# Designing a minibinder for a Sphingobacterium DUF6520 family protein

The target was a DUF6520 family protein from Sphingobacterium.

Target sequence: MKTKKLNLALIAVLLGTGAVFATNNPLKQSQRYYFYNNQWNQTPPPPSEDLECNPDHTTKICSALFDSAPTTTSNDVSSNPSASSIVAGNYE

Starting binder sequence: SDFDLVKKYIRKALKKFGDEDKIDLVIDLAEKLSLVAKIFVKVIYLTKKVAKKILKDEDDDDAKEKLVDESIIIGTYAASNAIVYLYKANN

The two are predicted to dock like this:
């Protein structure tokens, strides 16, 4: 148990540190998009839309980061493989 | 969501190792930078997978779960430190 615990700690440090330094340009800028009115929007829903992110929709996206403007017409997580930092839910 | 899990482990890791003052920065970077978010997701799931494989012969499920969680916390802390290092080097 003690030897496995030490090995786990060393492996965890290697994986954490290694993942960062193996990534080219980890601080590259991206932009957040919000899905409402059947499209990806660059701003959150304005108060006049009376929309809230319903988090019960765990397989859908309220907002996410994209490296370029998303062209998809669905906010299903499965339909947006390039999305990251996903705020799961559905604006309704 | 994966990002909720990322935020949870960033908070746990930085708090456990006494770097609570870095939490807001690291979470902000993961919220704004897609590669940072993707790195933390990879670290969490890969560390979990490797830890479970190393511990496959452990009969005590509670001990196994605790060790897996601690491994993820350590990996997340290491990634957080590396990200803060790169951020400071670029600013």
């Amino acid at each position: 148990m003690k030897t496995k615990k030490l090995n786990l700690a060393l492996i965890a440090v290697l994986l954490g540190t290694g993942a960062v330094f193996a990534t080219n340009n980890p601080l590259k800028q991206s932009q957040r998009y919000y899905f409402y009115n059947n499209q990806w929007n660059q701003t959150p829903p304005p108060p006049s839309e009376d929309l809230e992110c319903n988090p019960d929709h765990t397989t859908k996206i309220c907002s996410a980061l994209f490296d370029s403007a998303p062209t998809t017409t669905s906010n299903d997580v499965s339909s947006n493989p390039s999305a990251s930092s996903i705020v799961a839910g559905n604006y309704e | 969501s994966d990002f909720d899990l990322v935020k949870k482990y960033i908070r746990k890791a930085l708090k456990k190792f006494g770097d609570e003052d870095k939490i807001d920065l690291v979470i902000d970077l993961a919220e704004k930078l897609s590669l940072v978010a993707k790195i933390f997701v990879k670290v969490i799931y890969l560390t979990k997978k490797v830890a479970k494989k190393i511990l496959k012969d452990e009969d005590d499920d509670d001990a196994k779960e605790k060790l897996v969680d601690e491994s993820i916390i350590i990996g997340t802390y290491a990634a957080s430190n590396a990200i803060v290092y790169l951020y400071k080097a670029n600013n």

All structures, and the effect of every change on binding, were computed rather than measured.

## Design 1

The starting binder received F to L at position 3 and A to F at position 51. F3 had rested on target S85, while A51 grazed target L8. Predicted affinity worsened. L3 kept its contact and F51 reached target L8, I11 and A12, but binder T47, L55 and E58 lost contacts. The ring may have wedged the binder and target helices apart.

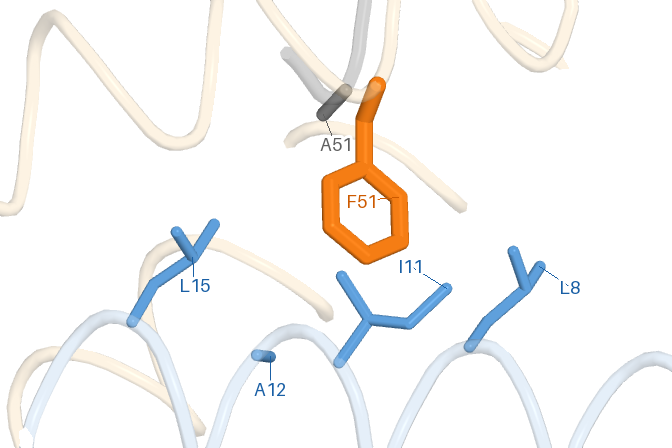
A to F at position 51, with the old side chain gray, the new one orange, and target L8, I11, A12 and L15 blue. Dashes in these pictures mark polar contacts in a single prediction; some don't hold up in repeat predictions, and the text doesn't count them.

## Design 2

A to M was introduced at both position 51, beside target L8, and position 78, against target V13 and G16. This greatly weakened predicted affinity. No reliable bound structure emerged. Helices can approach closely at glycine, so G16 may have left too little room for methionine.

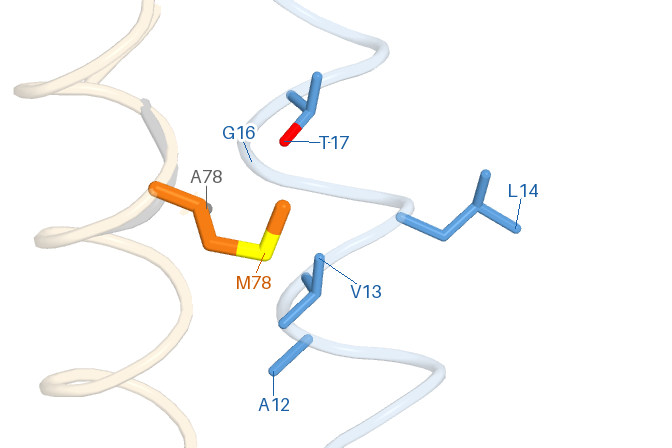
A to M at position 78, overlaid on the earlier pose beside target V13, G16 and T17.

## Design 3

L to N at position 55 replaced a contact with target L8, and I to L at position 74 altered the residue against target A9 and A12. Following these changes, modelled binding was sharply reduced. L74 added target V13, but N55 only skimmed K4 and L8, and distant backbone hydrogen bonds to target S30 and S85 disappeared. Asparagine probably covered the nonpolar L8 poorly.

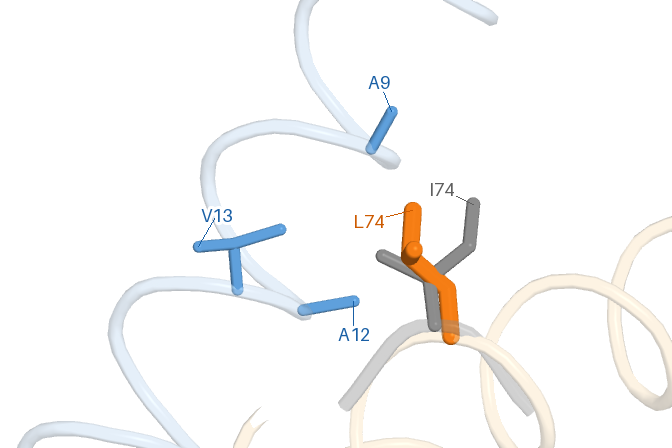
I to L at position 74, with target A9, A12 and V13.

## Design 4

I to T at position 39 accompanied A to K at position 78. I39 had lain against target A19, V20 and T23, and A78 against V13 and G16. Predicted binding deteriorated severely, and the binder could not be placed with confidence. Threonine offers less nonpolar surface, and lysine brings a long, charged chain to a close contact; either could have been responsible.

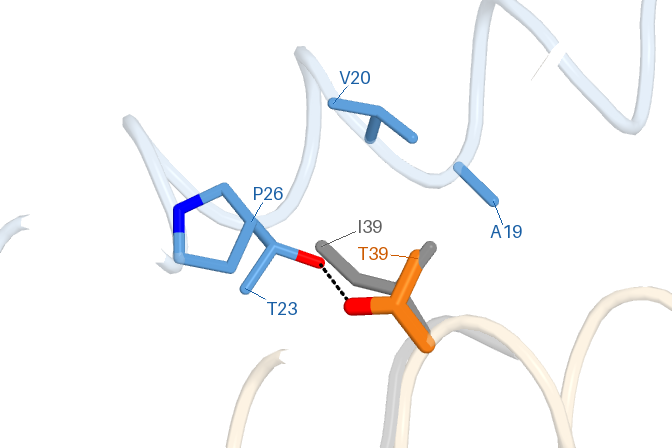
I to T at position 39, with target A19, V20 and T23.

## Design 5

The changes were I to N at position 39, facing target A19, V20 and T23, and Y to F at position 85, facing target F21. The resulting binder was predicted to be a looser partner. F85 retained its contact, while N39 traded its packing for a hydrogen bond to target T23. That bond probably did not repay the lost hydrophobic contact.

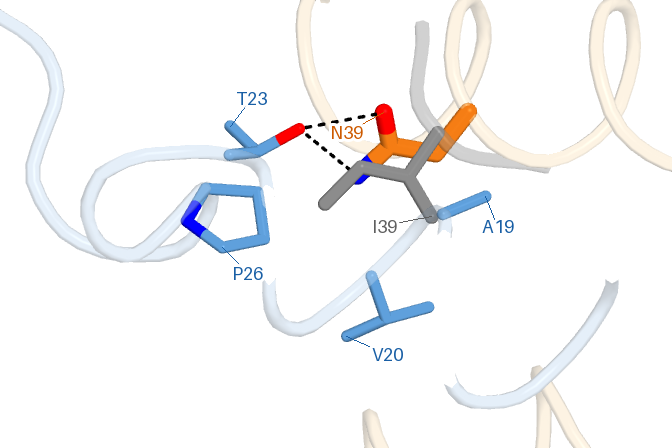
I to N at position 39, with target A19, V20 and T23.

## Design 6

L to D at position 33 was paired with I to T at position 74. L33 had touched target L27 and Q29, and I74 target A9 and A12. Against the running best, still the starting binder, the predicted hold was far looser. D33 hydrogen-bonded to the backbone of target L27, T74 kept only A12, and backbone bonds to target S30 and S85 were lost. Aspartate may have unsettled a loop seated by nonpolar packing.

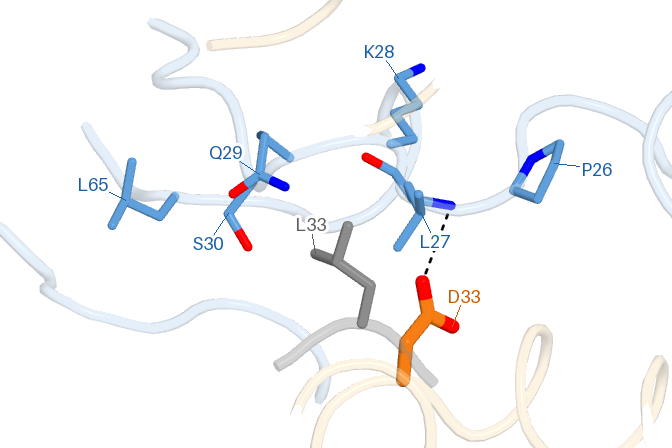
L to D at position 33, with target L27, Q29 and S30.

## Design 7

E to Y at position 31 came with S to M at position 71. E31 had made a backbone hydrogen bond to target R32, and S71 had brushed target L8 and A12. Predicted affinity improved, and this design became the running best.

Y31 kept the hydrogen bond and settled against target R32 and V87. M71 met target L8 and A9, while binder E70 gained a salt bridge with target K5. Aromatic rings pack well on arginine, and flexible methionine adapts to nonpolar surfaces, so either change could have helped.

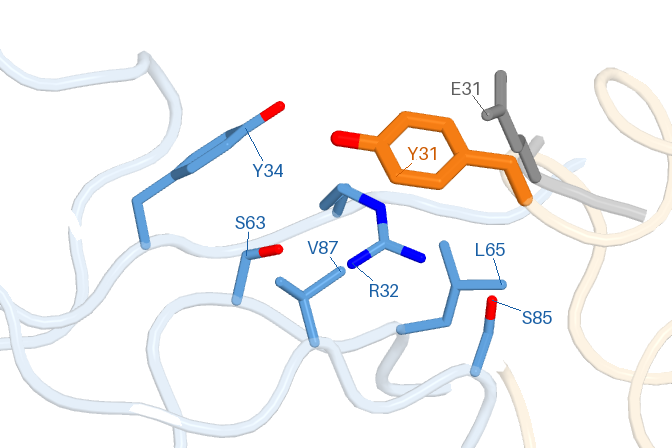
E to Y at position 31, with target R32, Y34 and V87.

## Design 8

With M71 retained, Y to E at position 31 removed the ring lying on target R32 and V87, and K to Q at position 32 altered a marginal contact with target S30 and L65. The pair weakened predicted affinity. E31 only grazed the target, and Q32 remained marginal. This suggested that the tyrosine mattered, although its effect was not isolated.

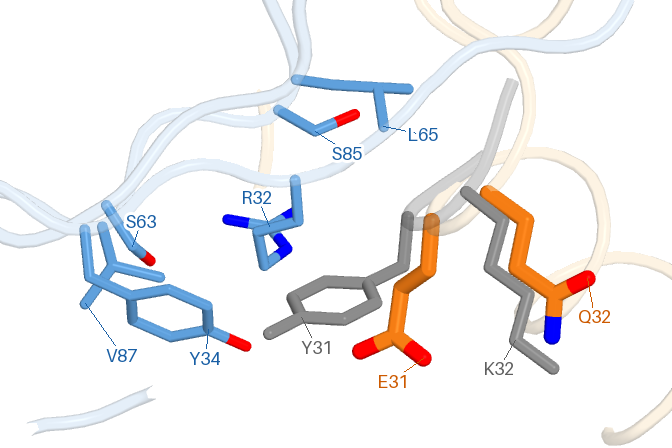
Y to E at position 31 and K to Q at position 32, with target R32, L65 and V87.

## Design 9

L to I at position 33 and L to P at position 35 replaced leucines that had touched target L27 and Q29, and T23 and P26, respectively. After these changes, modelled binding was reduced. I33 kept only target L27, P35 kept only P26, and binder N90 lost L27. Both replacements probably lacked leucine's reach.

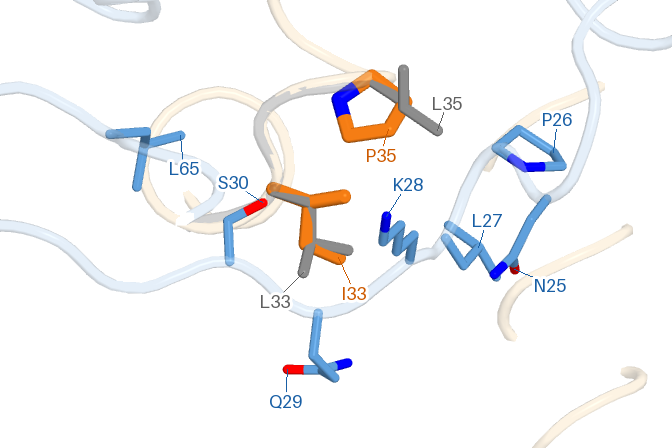
L to I at position 33 and L to P at position 35, with target P26, L27 and Q29.

## Design 10

F to L at position 3, beside target S85, was combined with A to I at position 82, against target V20 and F21. Predicted binding held about steady, and the running best was kept. L3 added target I86 and I82 added T17, but binder T47, L55 and E58 lost contacts with target A12, L8 and M1. Gains and losses may have cancelled.

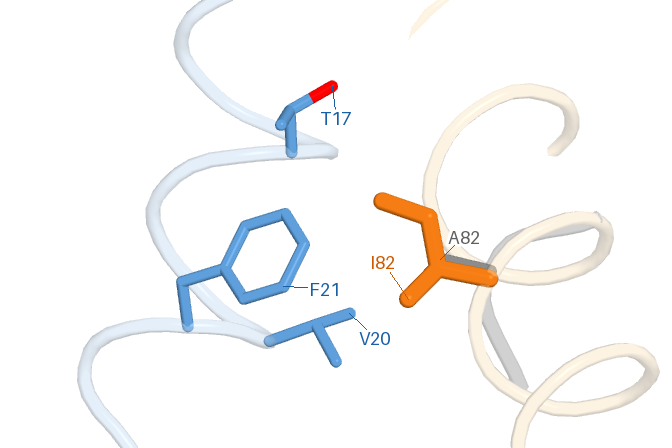
A to I at position 82, with target T17, V20 and F21.

## Design 11

F to I at position 3 accompanied I to H at position 74. F3 had touched target S85, and I74 target A9 and A12. The binder was predicted to be a tighter partner and became the running best, carrying Y31 and M71 forward.

I3 formed a backbone-to-backbone hydrogen bond with target I86 and lay against I86 and V87, while binder S1 and D2 gained contacts along the same strand. H74 touched only target A9. The smaller residue at position 3 plausibly let the binder's N-terminus approach the strand, though the histidine's share could not be separated.

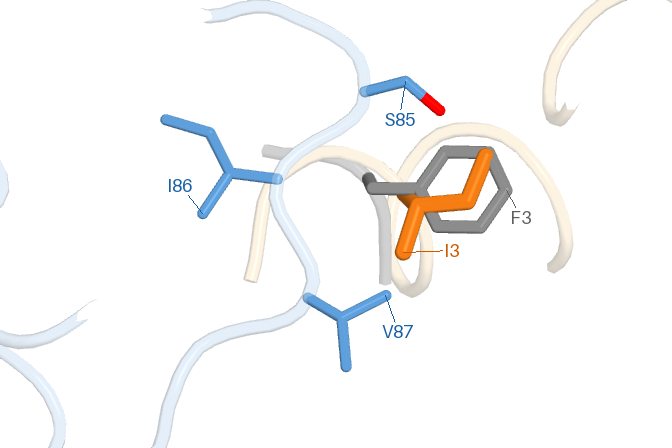
F to I at position 3, with target S85, I86 and V87.

## Design 12

The changes were S to P at position 1 and E to P at position 70. S1 had hydrogen-bonded to the backbone of target I86 and touched V87 and A88; E70 had paired with target K5. Against the running best, the predicted hold was far looser, with no dependable bound arrangement. Proline could not make the salt bridge and may have distorted the binder's fourth helix.

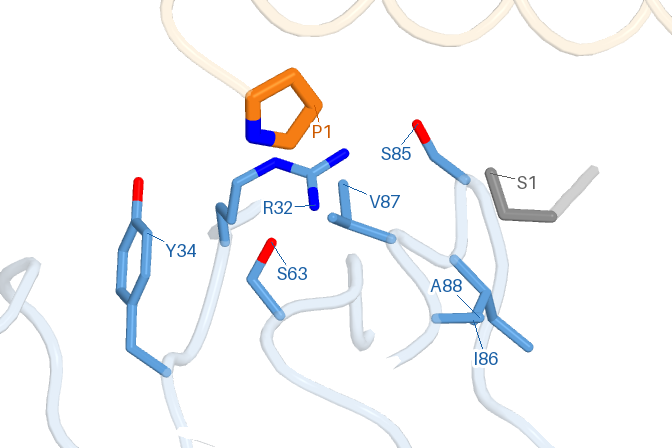
S to P at position 1, overlaid on the earlier pose beside target I86, V87 and A88.

## Design 13

D to Y at position 2 came with I to L at position 39. D2 had touched target S85 and I86, hydrogen-bonding to the latter's backbone, and I39 had covered target A19, V20 and T23. Predicted affinity worsened greatly. The binder's placement was uncertain, so a lost hydrogen bond or a poorly fitting leucine remained only possibilities.

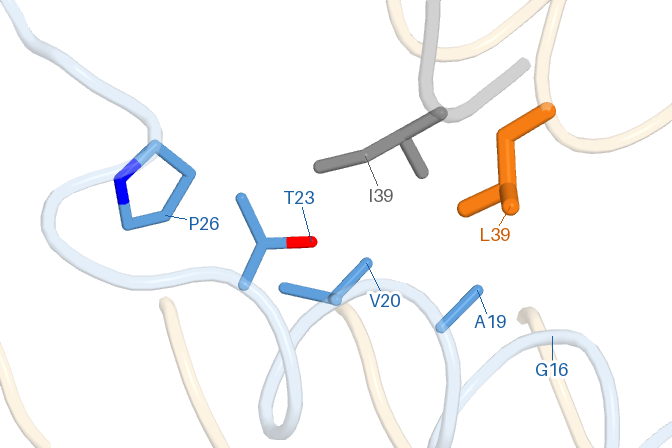
I to L at position 39, overlaid on the earlier pose beside target A19, V20 and T23.

## Design 14

A to E at position 82 was paired with L to I at position 86. A82 had faced target V20 and F21, and binder L86 target F21 and P26. Together the changes greatly weakened predicted affinity. E82 added target T17, the new isoleucine shifted to target L27, and the binder's N-terminus lost strand contacts. Since isoleucine had been tolerated at position 82, charge in a nonpolar setting seemed a likelier problem there than size.

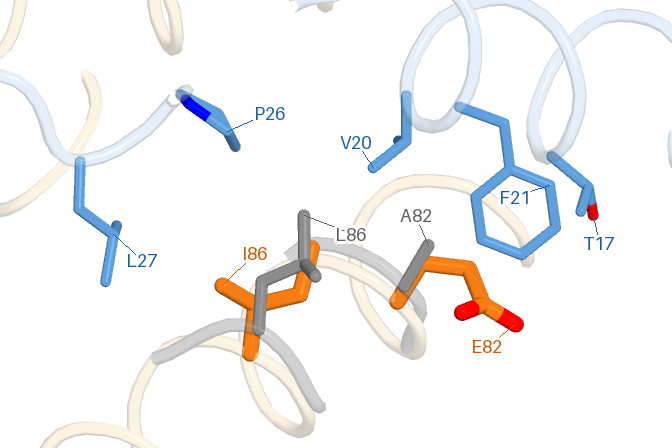
A to E at position 82 and L to I at position 86, with target V20, F21, P26 and L27.

## Design 15

I to Y at position 3 replaced the residue against target I86 and V87. S to K at position 34 replaced one that touched target L65 and made a backbone hydrogen bond to S30. Following these changes, modelled binding was much reduced. K34 kept those contacts and gained a salt bridge with target D67, but Y3 lost the backbone bond to I86, and binder S1 and D2 lost packing. The ring probably displaced the N-terminus, outweighing any benefit from the charge pair.

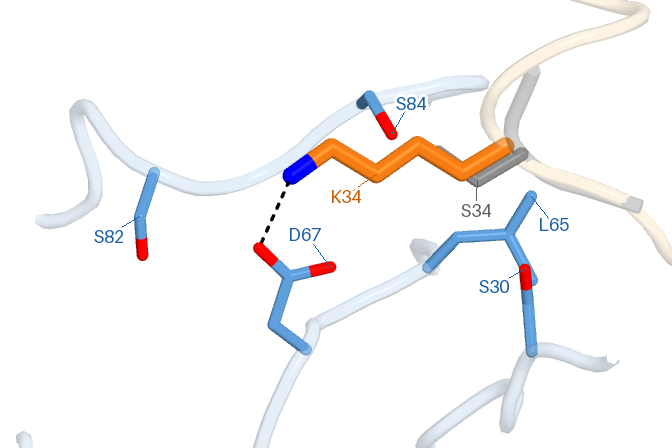
S to K at position 34, with target S30, L65, D67 and S84.

## Design 16

Y to N at position 45, which had no consistent target contact, accompanied A to P at position 82, against target V20 and F21. Predicted binding deteriorated sharply, leaving no trustworthy contacts to inspect. Proline may have broken the fourth helix, or losing the tyrosine may have destabilized the binder's fold.

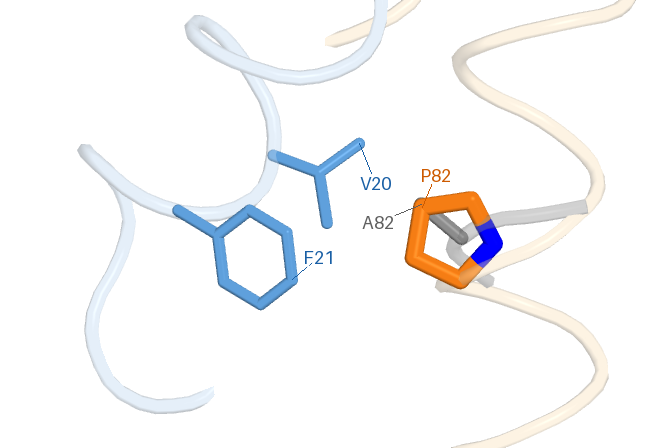
A to P at position 82, with target V20 and F21.

## Design 17

The changes were I to V at position 83, which had touched target V20, and N to L at position 90, which had touched target L27. The binder was predicted to be a far looser partner. No convincing complex emerged, and the earlier contacts did not explain so large a loss.

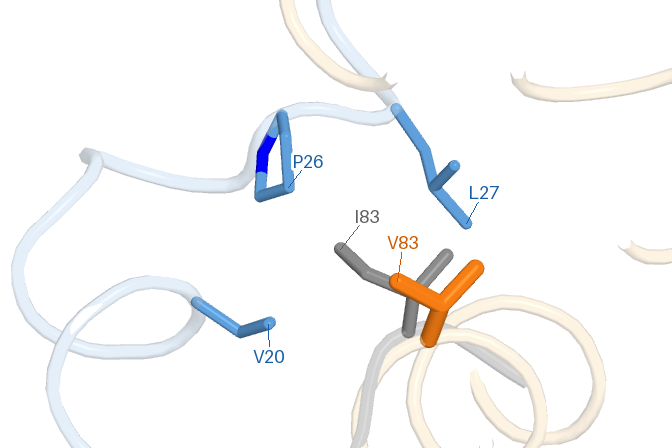
I to V at position 83, with target V20, P26 and L27.

## Design 18

V to H at position 36 came with L to R at position 55. V36 had brushed target P26 and L27, and L55 had rested on target K4 and L8. Against the running best, the predicted hold was much looser, and the bound arrangement was unresolved. Arginine may have been repelled by target K4, or histidine may have crowded its neighbours.

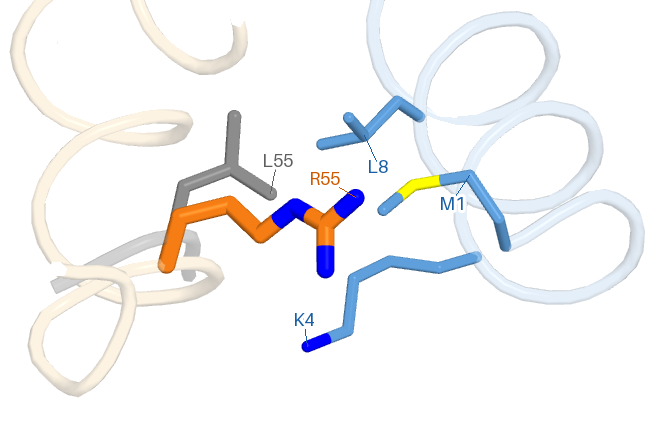
L to R at position 55, overlaid on the earlier pose beside target M1, K4 and L8.

## The best design and what the target favored

Design 11 was the best overall, with predicted binding far better than the starting binder's. It carried F to I at position 3, E to Y at position 31, S to M at position 71 and I to H at position 74.

Final binder sequence: SDIDLVKKYIRKALKKFGDEDKIDLVIDLAYKLSLVAKIFVKVIYLTKKVAKKILKDEDDDDAKEKLVDEMIIHGTYAASNAIVYLYKANN

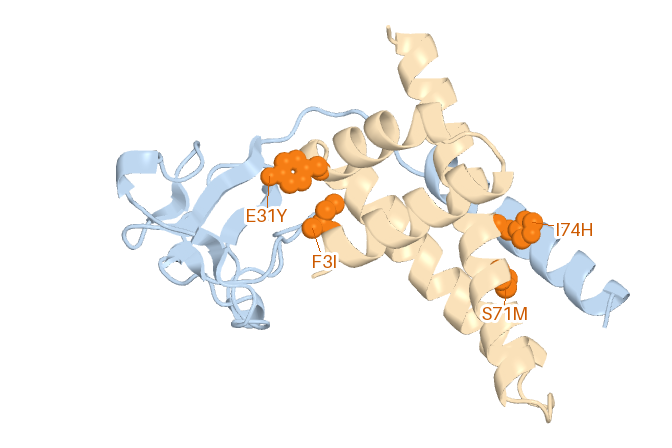
The final complex, with the target pale blue, the binder pale orange, and side chains that differ from the start as orange spheres.

Along the target's N-terminal helix, the predictions favored a largely nonpolar binder face: L55 and M71 against target L8, I39 against target A19, V20 and T23, and I83, Y85 and L86 around target V20 and F21. Small alanines at binder positions 78 and 79 suited target G16, whereas position 82 accepted alanine or isoleucine. Binder E70 complemented target K5, and histidine was accommodated at position 74.

At the target's loop and strands, the predictions favored binder leucines at positions 33 and 35 beside target L27 and P26, and an aromatic residue at position 31 against target R32. They also favored an N-terminus of serine, aspartate and isoleucine, close enough to hydrogen-bond to the backbone of target I86.

Because changes came in pairs, these preferences remained inferences. The predictions disfavored designs that put bulk at binder positions 51 or 78, replaced I39 or L55, introduced proline into helices, or placed charge on nonpolar contacts. New contacts offered no predicted advantage when established backbone hydrogen bonds were lost.